A helical minibinder against a Parnassius FP protein

The starting design was a minibinder of 67 residues that laid two helices against its target, an FP protein N-terminal domain-containing protein from Parnassius.

Target sequence: MSSLKQYLRNIEQQRLDNVIEVIGIPKAKDENLENISLKLAETLNMDRTQVMNITRVESRNIQDGNIQLQLKHVEHASLWVRASKQEELVVEQIIPEAPVEVAKMKVTMRRALTKANKSLLWLAQQKLRPAYKYVWFQDGKVLLRKDDKAKPEVARSEADIEKLSAQTKIIGHSFNRK

Starting design: NEEEEESDEYFLNQLESKIQQLMMLQVKYRRNREEGGSEEEAEELARQINELEEEIIKMLKIYLKSQ

Predicted complex (target, then binder):
């Protein structure tokens, strides 16, 4: 298989390493993305000057698209995501004037992934959990660990996931019969 | 054929050179971030990295489409 195809996929993902997705903020008629950026930084106790750009992604369906927050440096993305996991963000913290119907809805942040990598990660989660306790994305790869002490394994393709999935079913059958 | 092989070789040599340039810029950027270098230098390196990444992606898509 061409290493250039893998390099292309990797570089496309690397360009998103300083980008995070913000999920769950409804789009108001007169949306002010700059103010949303300020409220996110304030609520998470993060440095607003780390934000280079904020955009709303266009959606094909009736649901509002996600917000993308581009940060100055890759390490900032990790800090913002970690801070968001420690807070239980809700819409009213970011948009104080939000309608009551949505004010308490959860807002989450995650590292931005390419469409291809989102699909791959989703497939790995569907086919390999709970046999693999941890399934996540890091450094351009889907990573897997069976438990807290296991060494990480890598899935680079759908074929890798299918192979691993078949292996877990064989082991499960052996234990069940004994 | 030889003409196609020479064209691919030229293209791949240029691509490889640009990839090496990108790696050097990335090393400089990482050192700046790890060693507390100036923010102005980091921002300029990031700009150069972005421009080179766009060029490399364009070249890769053209080449891979022709295969």
């Amino acid at each position: 298989m061409s290493s250039l195809k893998q390099y292309l996929r990797n570089i496309e993902q690397q360009r998103l390493d300083n980008v995070i997705e913000v999920i769950g903020i409804p789009k108001a008629k007169d949306e002010n993305l700059e103010n949303i950026s300020l409220k996110l930084a304030e609520t998470l106790n993060m440095d607003r000057t780390q934000v280079m750009n904020i955009t709303r992604v266009e959606s094909r369906n009736i649901q509002d698209g996600n917000i993308q927050l581009q940060l100055k440096h890759v390490e900032h993305a990790s800090l913002w995501v970690r801070a968001s996991k420690q807070e239980e963000l809700v819409v009213e913290q970011i948009i104080p004037e939000a309608p009551v119907e949505v004010a308490k809805m959860k807002v989450t942040m995650r590292r931005a992934l390419t469409k291809a990598n989102k699909s791959l990660l989703w497939l790995a989660q569907q086919k390999l959990r709970p046999a693999y306790k941890y399934v996540w994305f890091q450094d351009g790869k889907v990573l897997l660990r069976k438990d807290d002490k296991a060494k990480p394994e890598v899935a680079r393709s759908e074929a890798d996931i299918e192979k691993l999935s078949a292996q877990t079913k064989i082991i499960g059958h052996s234990f069940n019969r004994k | 054929n030889e003409e196609e092989e020479e064209s691919d070789e030229y293209f791949l040599n240029q691509l490889e050179s640009k990839i090496q340039q990108l790696m050097m810029l990335q090393v400089k950027y990482r050192r700046n971030r790890e060693e507390g270098g100036s923010e102005e230098e980091a921002e300029e390196l990031a700009r150069q990295i972005n421009e080179l990444e766009e060029e490399i992606i364009k070249m890769l898509k053209i080449y891979l489409k022709s295969q």

The binder's second helix followed the target's N-terminal helix, where the binder's Ile56, Ile57, Leu60, Tyr63 and Leu64, with Ile19 from its first helix, covered the target's Leu4, Tyr7, Leu8 and Ile11. Polar binder residues met the target's Glu12 and Arg15 alongside, and its Lys72, His73 and Glu75 farther away. All structures and outcomes here were computed rather than measured, and remain unverified predictions. Each variant was compared with the current lead, initially the starting design.

For the mutation Y29L, predicted binding was greatly weakened. The binder's Tyr29 had rested against the target's His73 and hydrogen bonded to it, whereas the leucine variant could not be placed reliably. Leucine has neither ring nor hydroxyl, and either loss may have mattered.

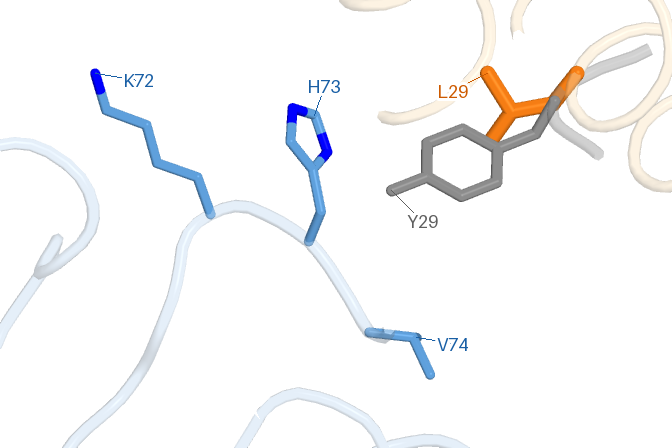
Y29L beside the target's Lys72, His73 and Val74, with the old side chain gray, the new one orange and target residues blue. Dashes in these pictures mark polar contacts in a single prediction; the text follows the consensus of the predictions, so the two can differ.

Computed binding for R33Q was far weaker. The binder's Arg33 had lain against the target's His73 and formed a salt bridge with Glu75. With glutamine, which is shorter and uncharged, no dependable binding arrangement emerged.

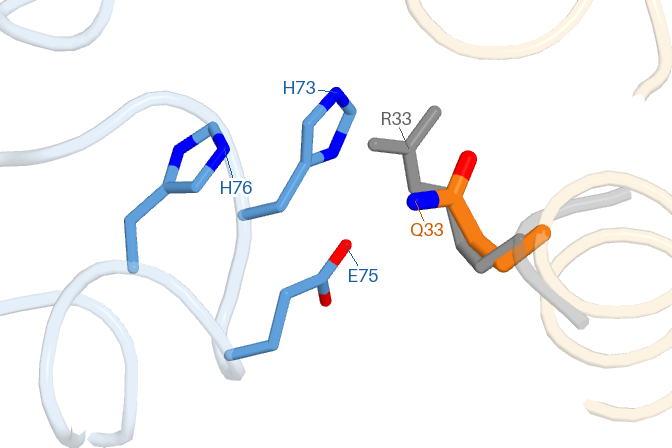
R33Q, laid onto the earlier design's pose, near the target's His73, Glu75 and His76.

Swapped into the current lead, I56L left predicted binding about the same and was not kept. Leucine touched the target's Ile11 as isoleucine had, suggesting that either shape served. Elsewhere, the binder's Gln26 gained a hydrogen bond to the target's Gln14, and its Ile57 reached the target's Glu12, without evident benefit.

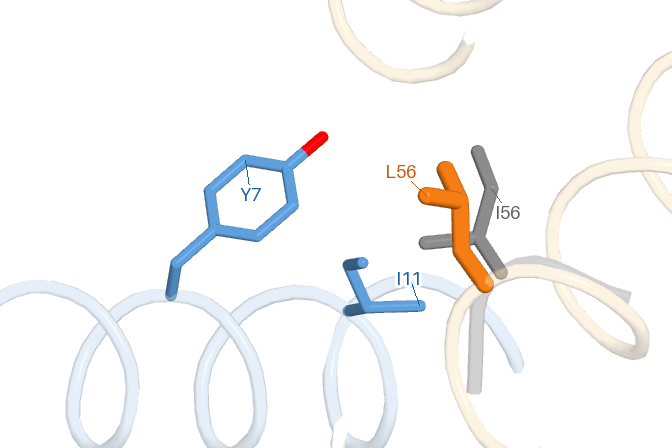
I56L beside the target's Tyr7 and Ile11.

The binder with R33I was predicted to fall far short of the current lead, and its placement was uncertain. Isoleucine could offer a nonpolar surface to the target's His73, but lacked arginine's reach and the charge to pair with Glu75.

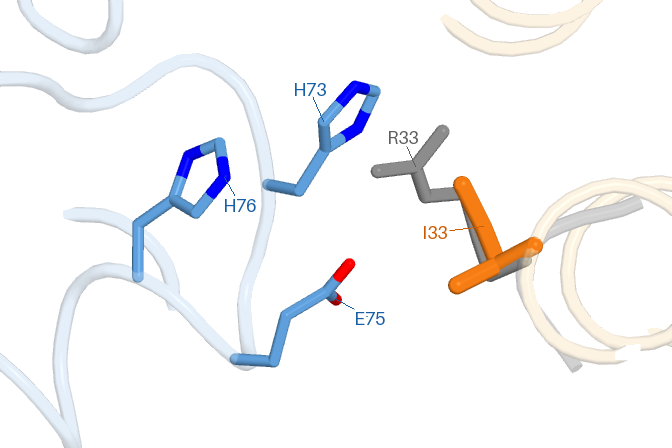
R33I, laid onto the earlier design's pose, near the target's His73, Glu75 and His76.

The mutation I57L sharply weakened predicted binding. The binder's Ile57 had nestled against the target's Leu8 and Ile11, and the leucine variant found no convincing fit. Since the two side chains share size and hydrophobicity, the position of the branch probably mattered here.

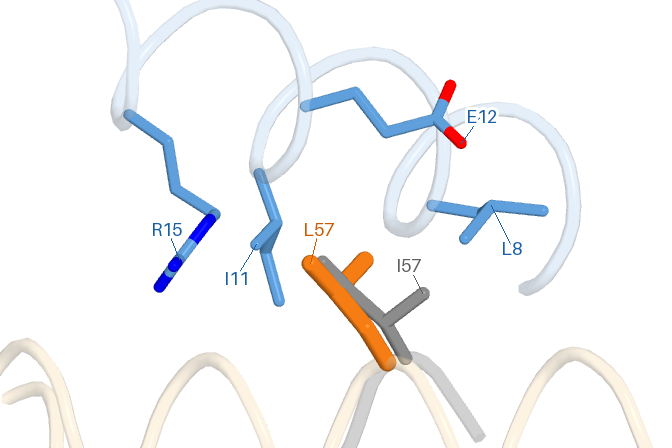
I57L among the target's Leu8, Ile11, Glu12 and Arg15.

For K61Y, the computation gave weaker binding. The binder's Lys61 had formed a salt bridge with the target's Glu12. Tyrosine hydrogen bonded to that glutamate and leaned on both it and Leu8, while the binder's Leu64 lost contact with the target's Leu4. The new contacts apparently did not repay the lost charge pairing and packing.

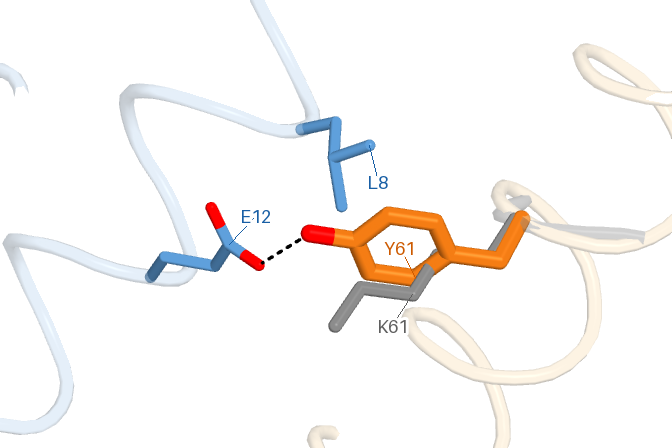
K61Y beside the target's Leu8 and Glu12.

Introduced into the current lead, I19M was predicted to boost binding, and it was carried forward. Methionine, like isoleucine, lay against the target's Tyr7, and its longer, flexible side chain may have fitted the ring better. The binder's Gln26 also gained a hydrogen bond to the target's Gln14, although that bond had brought no advantage with I56L.

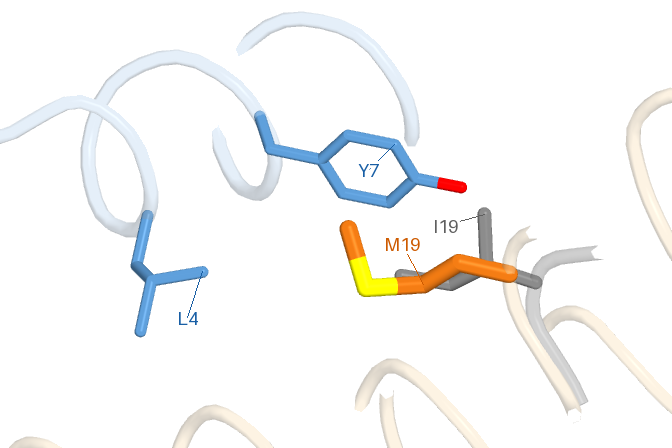
I19M near the target's Leu4 and Tyr7.

The binder with E53K roughly matched the current lead in predicted binding and was set aside. Lysine kept glutamate's contact with the target's Ile11 and Arg15 but gave up the salt bridge to Arg15, and the binder's Asn50 lost its hydrogen bonds to that arginine. Meanwhile, the binder's Ile57 reached the target's Glu12 and Arg15, and its Lys61 reached the target's Leu8. Extra packing may have offset the polar losses.

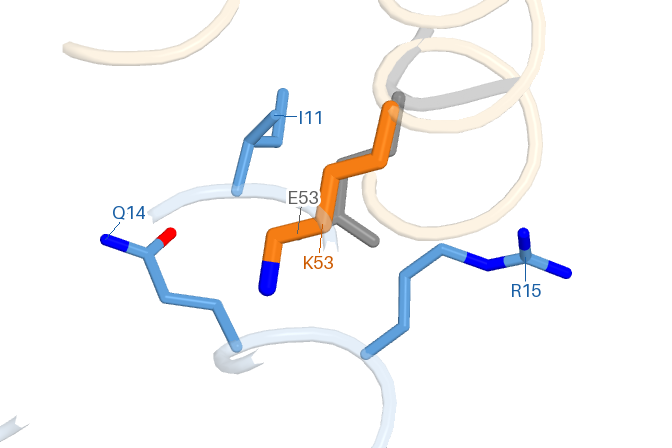
E53K beside the target's Ile11, Gln14 and Arg15.

With the mutation R33N, predicted binding was severely weakened, and no reliable complex emerged. Asparagine is short and neutral, poorly suited to spanning the target's His73 and Glu75. Together with the glutamine and isoleucine variants, it suggested a need for arginine's length, its charge, or both.

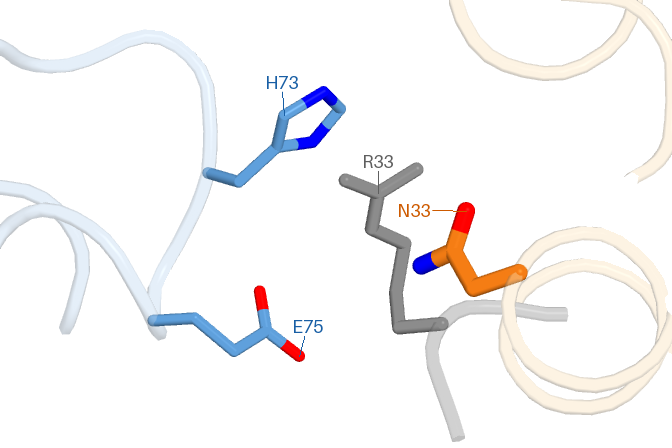
R33N near the target's His73 and Glu75.

Computed binding for Q21K was tighter, and this variant, retaining I19M, became the current lead. Neither glutamine nor lysine at this position in the binder's first helix made lasting contact with the target, so the contacts did not explain the gain.

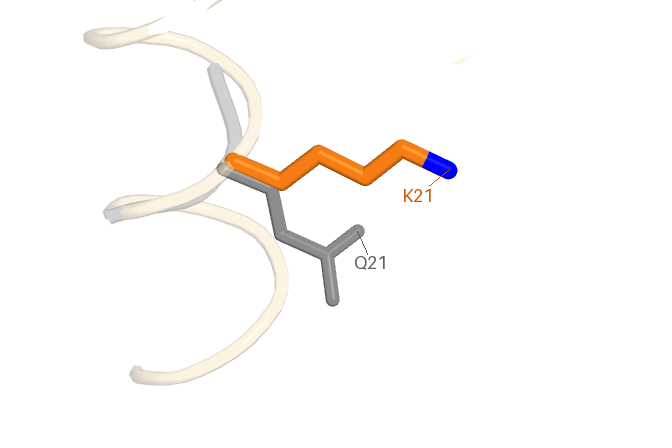
Q21K, with no target residue close enough to be drawn.

Swapped into the current lead, E43I made little difference to predicted binding and was not retained. The binder's Glu43 had formed a salt bridge with the target's Lys72 in the starting design, but by now only grazed it. Isoleucine made no persistent contact, so there was probably little to lose or gain.

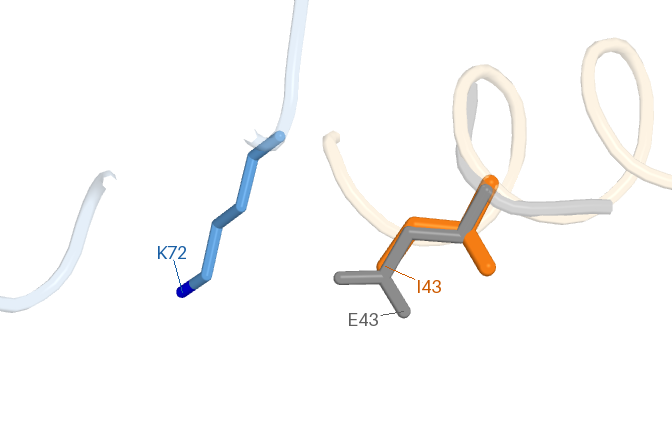
E43I near the target's Lys72.

The binder with L60W was predicted to underperform the current lead by a wide margin. The binder's Leu60 had sat among the target's Leu4, Tyr7 and Leu8, whereas the tryptophan variant could not be positioned with confidence. Its large, rigid ring system probably exceeded the space between the helices.

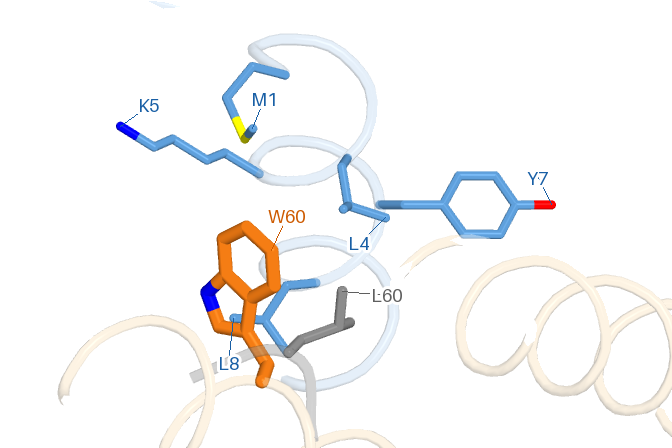
L60W among the target's Met1, Leu4, Lys5, Tyr7 and Leu8.

The mutation K61R left predicted binding essentially unchanged, and lysine stayed. Arginine preserved the salt bridge with the target's Glu12. Taken with the tyrosine variant, this suggested that positive charge mattered more than which basic residue supplied it.

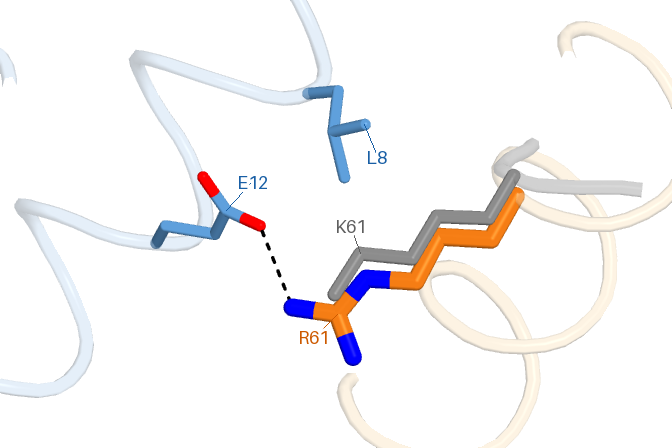
K61R beside the target's Leu8 and Glu12.

For L60A, computed binding was weaker. Alanine still touched the target's Leu4 and Leu8 but no longer reached Tyr7. The binder's Leu15 gained contact with the target's Leu4, and its Leu64 with the target's Met1, yet these apparently could not make up for an underfilled hydrophobic site.

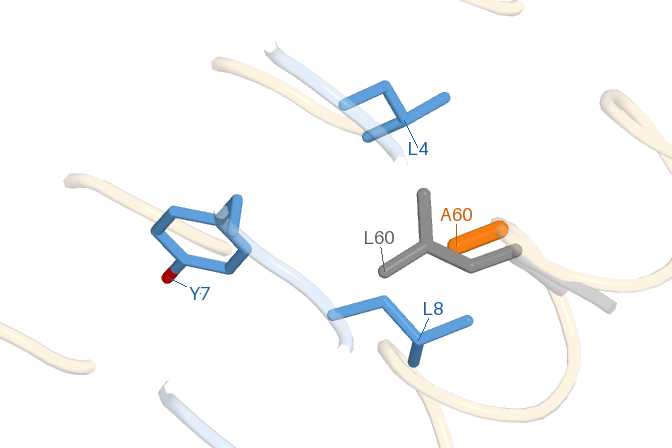
L60A among the target's Leu4, Tyr7 and Leu8.

Placed in the current lead, N50Q did not appreciably alter predicted binding and was not adopted. The binder's Asn50 had hydrogen bonded to the target's Arg15, including through backbone, whereas the longer glutamine only brushed Arg15, Asn18 and Gln70. The binder's Glu54 also lost its salt bridge to that arginine, while its Ile57 gained contact with it. As with E53K, the polar network there appeared adaptable.

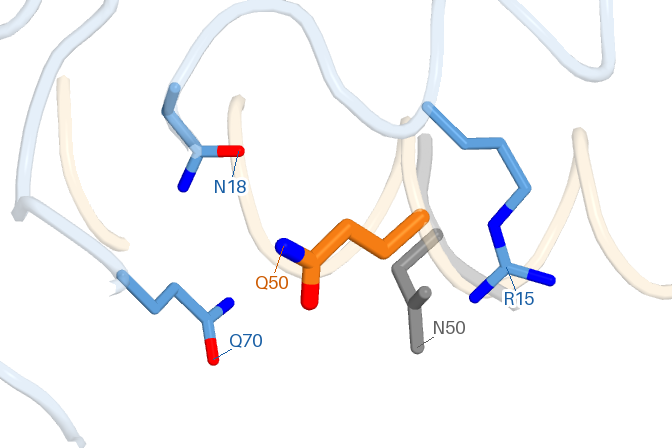
N50Q near the target's Arg15, Asn18 and Gln70.

The binder with L60F was predicted to bind much less well than the current lead. Leucine's fit against the target's Leu4, Tyr7 and Leu8 gave way to an uncertain placement. With both aromatic residues faring worse than alanine, crowding this site seemed more costly than underfilling it.

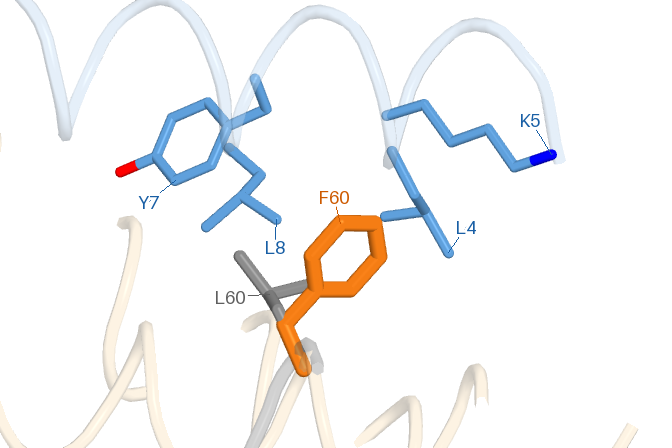
L60F among the target's Leu4, Lys5, Tyr7 and Leu8.

The best design overall carried I19M/Q21K and was predicted to bind better than the start, with a confidently modelled interface.

Final design: NEEEEESDEYFLNQLESKMQKLMMLQVKYRRNREEGGSEEEAEELARQINELEEEIIKMLKIYLKSQ

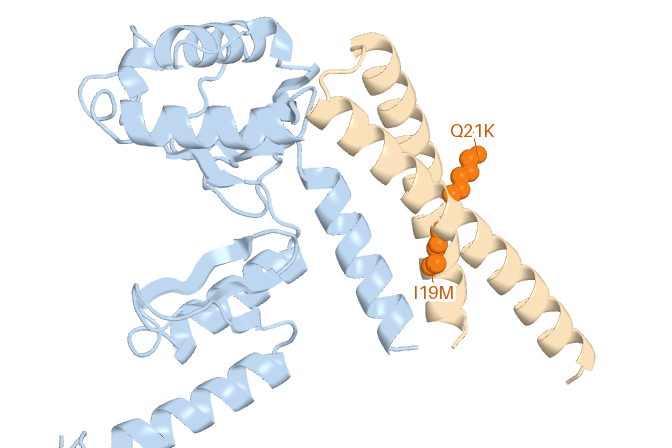
The whole final complex, with the target pale blue, the binder pale orange and the side chains that differ from the start as orange spheres.

Against the target's Leu4, Tyr7, Leu8 and Ile11, the predictions favored closely fitted nonpolar side chains: methionine at binder position 19, isoleucine rather than leucine at 57, and leucine at 60, where alanine and especially aromatic rings were best avoided. Position 56 accepted isoleucine or leucine. The binder's Leu22, Tyr63 and Leu64 completed this surface but were not varied.

Around the target's His73 and Glu75, the predictions favored keeping the binder's Tyr29 and Arg33, since every shorter, uncharged replacement tried was very costly. They also favored lysine or arginine over tyrosine at binder position 61, opposite the target's Glu12, and lysine at 21 for reasons that remained unclear. Binder positions 43, 50 and 53, near the target's Lys72 and Arg15, each tolerated the substitution tried. What the modelled target chiefly asked for was an exact hydrophobic fit along its N-terminal helix, with tyrosine and arginine holding the His73 region.